# Side-chain swaps in a minibinder against pyridoxamine 5'-phosphate oxidase

The target is pyridoxamine 5'-phosphate oxidase from Rhizobiaceae.

Target sequence: MLTQDLAEFCQSGVSVILAARSARGLAIAGLALACRITSEGRMRILLRGPANGPILAALDADSPIAVTFSEPCTHRSIQVKAPRAARADVEAGDTEEIERQGRSFGEQLIRIGYTPRFADHYRAYRRDEIVALEFLPTDAFVQTPGPGAGEQLA

Starting binder sequence: MFRFLLQYADLDDGNEDDPPPFDNDLEEILETLKGFTVQSIYVDDGGLTQISLSNDDLNVVLVIFEDDDD

Predicted complex (target, then binder):
């Protein structure tokens, strides 16, 4: 499973970008707002449902999932994979983590040259549109560009 | 003024020549996206555009937002 360092990274001010495939094999990407990791090591990915209809449809049809976490200021990136992801109920504390992680990500966007308005709109959401996905990651990889990219971490 | 953020979802195996995970330069983004297929477009009430694009190797999200003009 993920080390403590990797779990802290995934739950920090990083972008959370999803990948899946439709039933016809078309690659589809999605944008998520936050990641939480349970004490049992399951990942919970929190995203806006309306913005991510196609990838949610692919996952509902049992697509495997990949999630890439990237830090704006350093470009440090990792990818986790799982053979499927399932919808889960939104839980207490999910909104708090969306807000905390989103503020940290927004601060990093500003440091690399984006405006506060861009950062605020990137992370904006309505509570009633939030969807939770849950899965147990089976693989993790370095995705940071440069030497070592593609190496397995777990 | 429009701002752009290109982000990578699936950089299989990683390569030293892979683009950085965040790209905000329109000319670089246009060059990177040659040969990609648009898979979806979503525009929210606040004017943020989210576009999913892919080719055989890469899967990306492009975020576009019109910021205040100077």
């Amino acid at each position: 499973m993920l080390t403590q360092d990797l779990a802290e990274f995934c739950q920090s001010g990083v972008s959370v970008i999803l990948a899946a495939r439709s039933a016809r094999g078309l690659a589809i990407a999605g944008l998520a707002l936050a990641c939480r990791i349970t004490s049992e090591g399951r990942m919970r990915i929190l995203l806006r449902g309306p913005a991510n209809g196609p990838i949610l449809a692919a996952l509902d049809a049992d697509s495997p999932i990949a999630v890439t976490f990237s830090e704006p200021c350093t470009h440090r990136s990792i990818q986790v994979k799982a053979p499927r992801a399932a919808r889960a109920d939104v839980e207490a504390g999910d909104t708090e983590e969306i807000e905390r992680q989103g503020r940290s990500f927004g601060e990093q966007l500003i440091r690399i040259g984006y405006t506060p308005r861009f950062a605020d709109h990137y992370r904006a959401y309505r509570r009633d549109e939030i969807v939770a996905l849950e899965f147990l990651p089976t693989d993790a990889f370095v995705q940071t560009p440069g030497p070592g990219a593609g190496e397995q971490l777990a | 003024m429009f701002r752009f953020l290109l982000q990578y979802a699936d950089l299989d195996d990683g390569n030293e020549d892979d683009p950085p995970p965040f790209d905000n330069d329109l000319e670089e983004i246009l060059e990177t996206l040659k040969g990609f297929t648009v898979q979806s477009i979503y525009v929210d009430d606040g004017g943020l555009t989210q576009i999913s694009l892919s080719n055989d190797d890469l899967n990306v999200v492009l975020v576009i937002f019109e910021d205040d003009d100077d």

None of these binders has been made or assayed, and all structures and binding effects are computed predictions.

1. With Q7E in the starting binder, the first template, predicted affinity is lower. Both side chains, on the binder's first strand, hydrogen-bond to target S15 and Y122 and rest against I17 and Y122. The contacts do not explain the loss, although a charge may be costly beside these hydrophobic groups. The template keeps Q7.

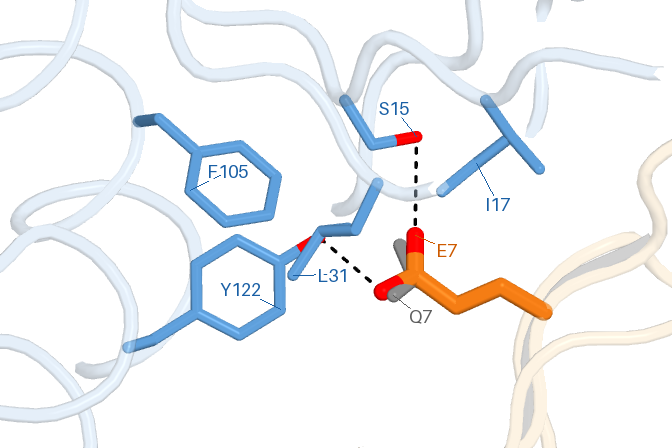
Q7E near target S15, I17 and Y122, with the old side chain gray, the new one orange and target residues blue. In every panel, a dashed line is a polar contact in that particular model; the text goes by what most predictions agree on, which may be fewer bonds.

2. N59D/F65P ranks far lower and is dropped. In the template's fourth strand, N59 hydrogen-bonds to the backbone of target I28 and A29, while F65 lies against target R117, F118 and H121. The variant cannot be placed reliably on the target. Aspartate lacks asparagine's hydrogen-bond donor and proline tends to disrupt strands, so either swap could be responsible.

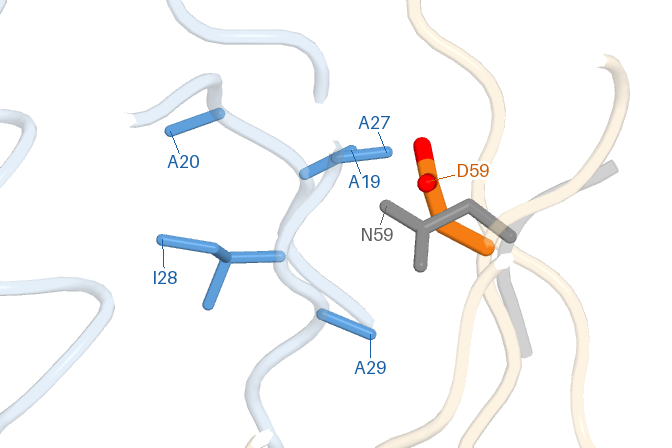
N59D with target A27, I28 and A29.

3. The predicted effect of E16M/F22R is neutral. In the binder's long loop, F22 touches target S15, S70, E71, P72 and F105. R22 instead meets I112 and hydrogen-bonds to H75 and the P72 backbone. M16 trades contact with target G146 and P147 for a backbone hydrogen bond to G146. Gains and losses may cancel, and the template stays.

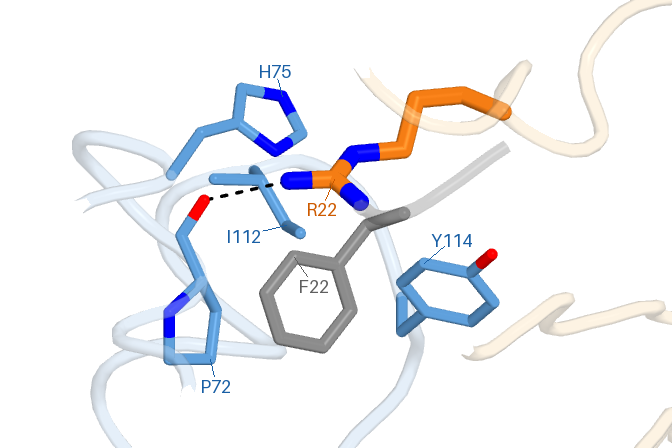
F22R near target P72, H75 and I112, with the old binder superposed on the new pose.

4. P19V scores about level with the template and is not kept. Proline and valine at this loop position both only graze target P145, which probably leaves little to gain or lose.

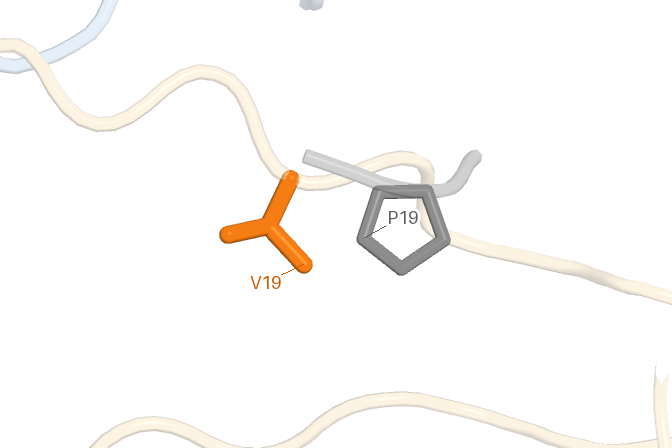
P19V, with the old binder superposed on the new pose and no target residue near enough to show.

5. The Q50E design is expected to be a weaker binder. On the binder's third strand, Q50 hydrogen-bonds to target N52 and the A51 backbone. E50 gives up these bonds for a salt bridge to target R48, and binder D44 loses its close packing with that arginine. The new ion pair apparently does not replace what the neutral amide provides, so Q50 remains.

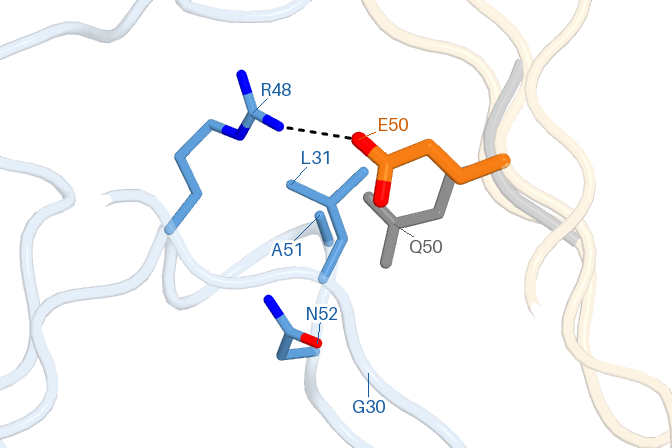
Q50E among target L31, R48, A51 and N52.

6. L48Y leaves predicted affinity essentially unchanged. Binder L48, also on the third strand, sits against the target helix at H121 and Y122. The larger tyrosine only brushes these residues and target L31 and R48, so its extra bulk seems to add no useful packing. The template retains leucine.

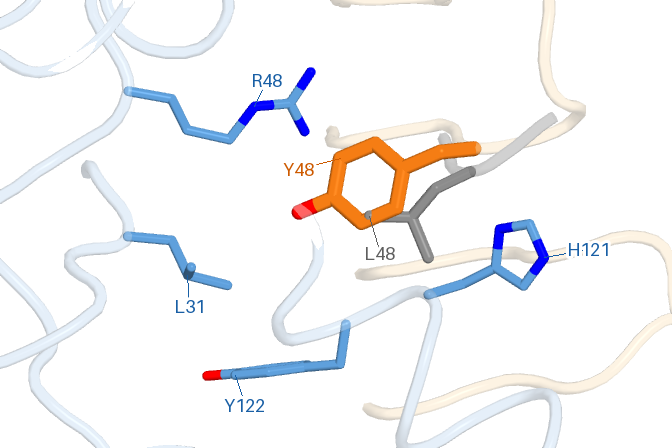
L48Y with target L31, R48, H121 and Y122.

7. A9Y/S54L is far inferior by the score and is discarded. In the loop, Y9 extends the alanine's contact with target I17 to A19 and A29. On the third strand, L54 cannot make the serine's hydrogen bond to the target A27 backbone. Binder Q50 and N59 also lose bonds to the backbone of target A51 and A29, respectively. Crowding is plausible, but the swaps cannot be judged separately.

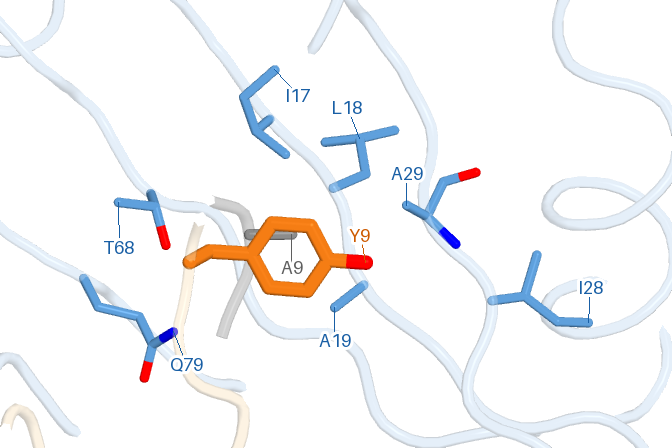
A9Y near target I17, A19 and A29.

8. E16Q/V61G ranks lower, and the template is unchanged. Q16 leaves target G146 and P147 and only skims A149. On the fourth strand, glycine removes the valine side chain that covers target A29 and G30, and nearby binder N59 loses its bond to the A29 backbone. A gap against the target strand is a plausible cause, though neither swap is tested alone.

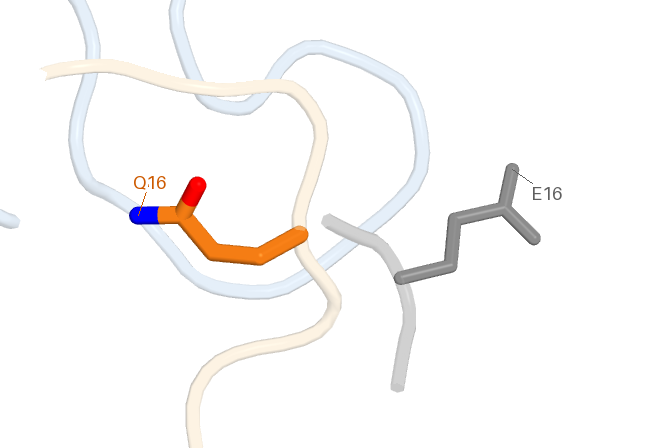
E16Q, with the old binder superposed on the new pose and no target residue within drawing range.

9. For F65L, the predicted effect is negligible. Leucine meets the same target helix residues as phenylalanine, R117, F118 and H121, although binder D67 loses its salt bridge to R117. A hydrophobic side chain appears sufficient here, even without a ring. F65 stays in the template.

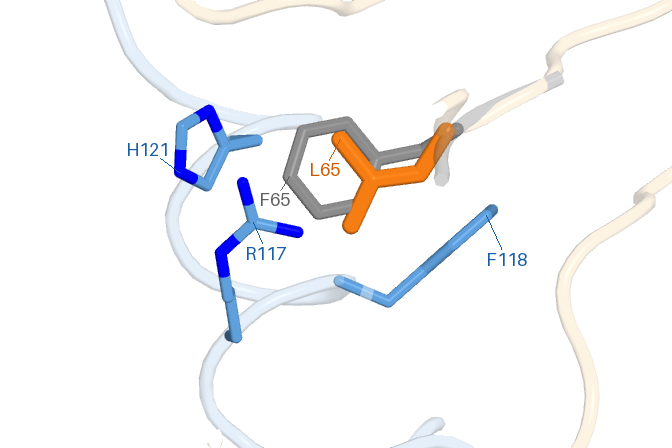
F65L against target R117, F118 and H121.

10. Predicted affinity is higher with D18P/P20K, which becomes the template. D18 has only marginal contact with target P145, whereas P18 settles against Q143 and A149. Position 20 remains at the fringe of target H75 and P145. Elsewhere, the binder's D12 backbone gains a hydrogen bond to target Q79, while Q7 loses its bond to target S15. Proline may steady the loop in a favorable shape, but the gain belongs to the pair.

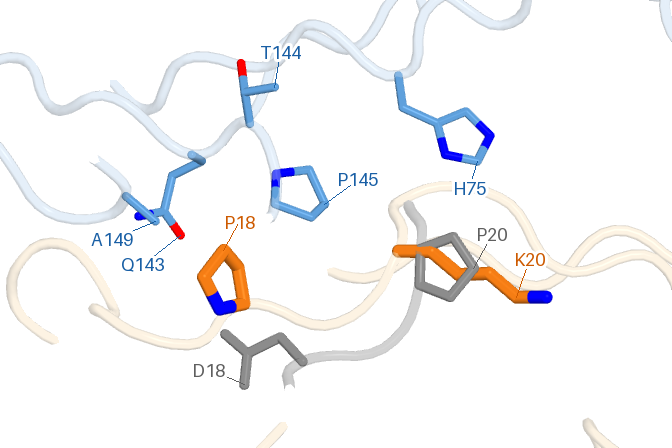
D18P/P20K near target H75, Q143, P145 and A149.

11. Adding D10A gives a design that is superior by the score and is carried forward as the template. D10 engages target Q79 through a backbone hydrogen bond. A10 keeps that bond, adds one to target T68 and nestles against Q79 and Q143. A small, uncharged side chain probably lets the loop approach more closely without burying a carboxylate.

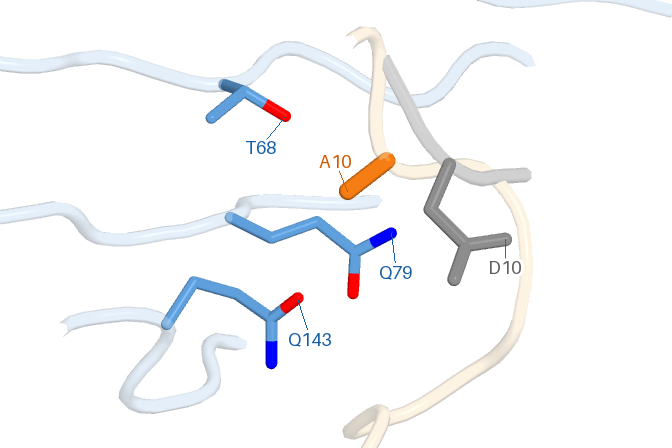
D10A with target T68, Q79 and Q143.

12. D13G/N24P has a strongly negative predicted effect and is rejected. Binder D13 forms a salt bridge with target K81 and touches F141. Glycine replaces these contacts with backbone hydrogen bonds to target Q79 and Q143. Further along the loop, P24 loses most of the asparagine's contact with target Y114. Binder A10 also loses its bond to target T68 and its fit against Q79 and Q143, suggesting that the pair reshapes the loop.

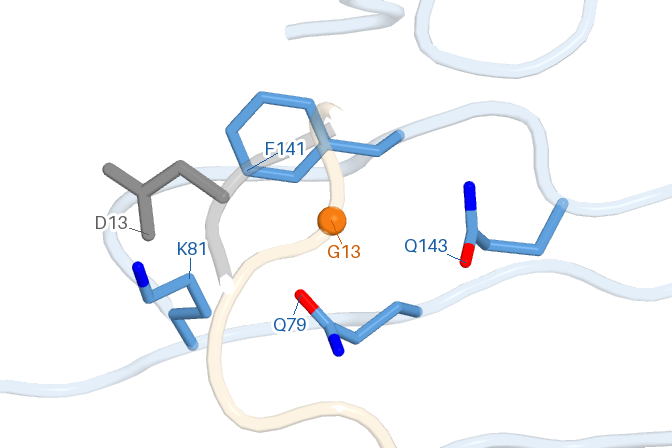
D13G with target Q79, K81, F141 and Q143.

13. The P21A/Y42K design is expected to be a much weaker binder, so the template stands. Binder P21 lies against target S70, H75 and P145, but alanine retains only H75, with an added backbone hydrogen bond. On the second strand, Y42 covers target P50 and A51, while lysine reaches only A51. Binder A10 loses the same contacts as in design 12. Both swaps remove a ring from the interface, and either may matter.

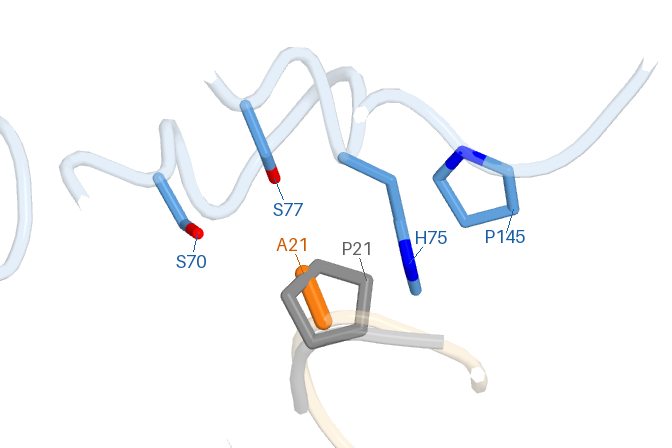
P21A near target S70, H75 and P145.

14. A9M ranks far lower and is not adopted. In the current template, A9 makes only faint contact with the target's strands. Methionine presses into target I17, L18, A19, A66, V67 and T68, but neighboring binder A10 again loses its T68 bond and its fit against Q79 and Q143. The larger side chain probably displaces the loop, consistent with the poor result for the design containing Y9.

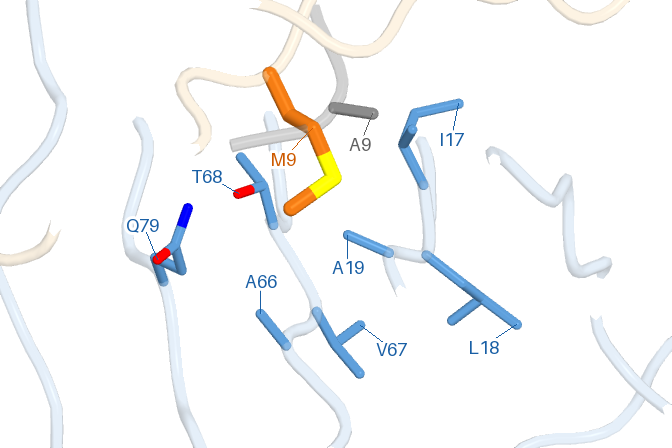
A9M among target I17, L18, A19, A66, V67 and T68.

15. K20R makes no appreciable difference to predicted affinity. Lysine and arginine are both long and positively charged, and each rests against target H75 in the current loop arrangement. The template keeps K20.

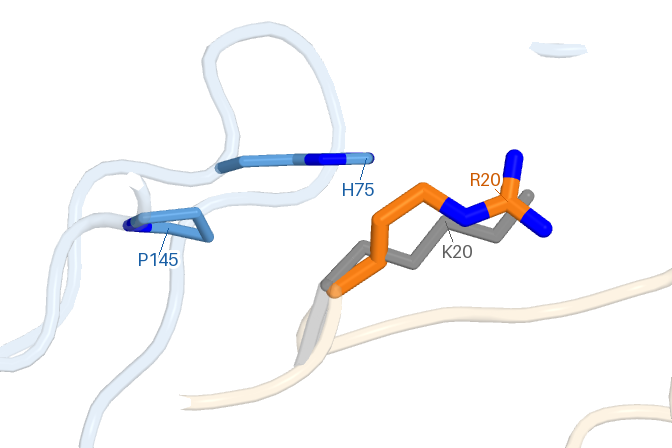
K20R beside target H75 and P145.

16. F4Y ranks about the same as the template and is not retained. This first-strand residue hydrogen-bonds to target Y114 through its backbone in both designs, which probably explains why an added side-chain hydroxyl matters little.

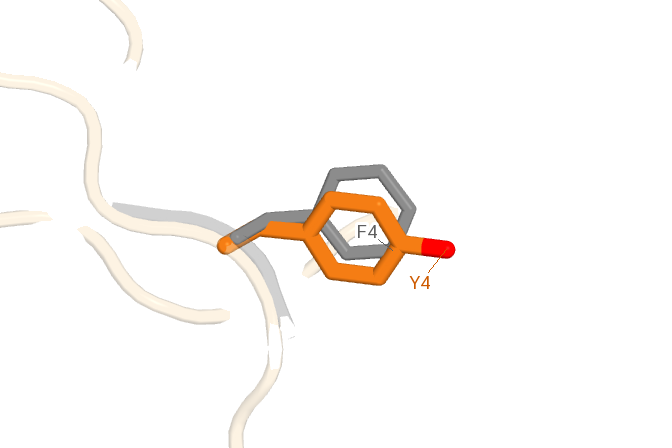
F4Y, with no target residue close enough to be drawn.

The best binder is design 11, which carries D10A/D18P/P20K. It ranks far higher than the starting binder, and its interface is predicted with confidence.

Final binder sequence: MFRFLLQYAALDDGNEDPPKPFDNDLEEILETLKGFTVQSIYVDDGGLTQISLSNDDLNVVLVIFEDDDD

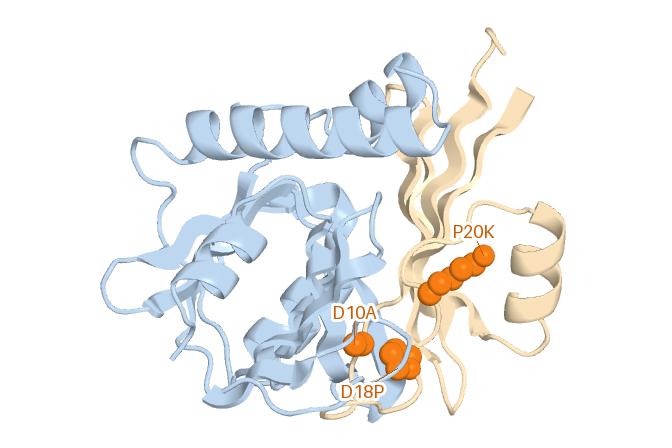
The final complex, with the target pale blue, the binder pale orange and the side chains that differ from the start shown as orange spheres.

The predictions favor a binder whose long loop lies close to target T68, Q79 and Q143. Alanine suits binder position 10 better than aspartate, and position 9 is best left small. P18, against target Q143 and A149, is favored together with K20, for which arginine serves equally well. The loop's other modelled anchors are the D13 salt bridge to target K81 and the P21 ring against target S70, H75 and P145, though each is replaced only alongside another swap.

On the binder's strands, the predictions favor neutral amides over glutamate at position 7, facing target I17 and Y122, and at position 50, facing target A51 and N52. Binder S52, S54 and N59 supply hydrogen bonds to the target backbone from A27 to A29, with V61 and Y42 adding nonpolar contact nearby. Hydrophobic binder residues L5, L48, V63 and F65 cover the target helix around F118 and Y122, and leucine is an adequate substitute at 65.

The predictions argue against bulk at binder position 9 and negative charge at 7 or 50. Paired swaps also urge caution with proline in the fourth strand and with removing the side-chain chemistry of D13, P21, Y42, S54, N59 or V61. A new contact is no benefit in itself if it displaces the loop or costs existing hydrogen bonds.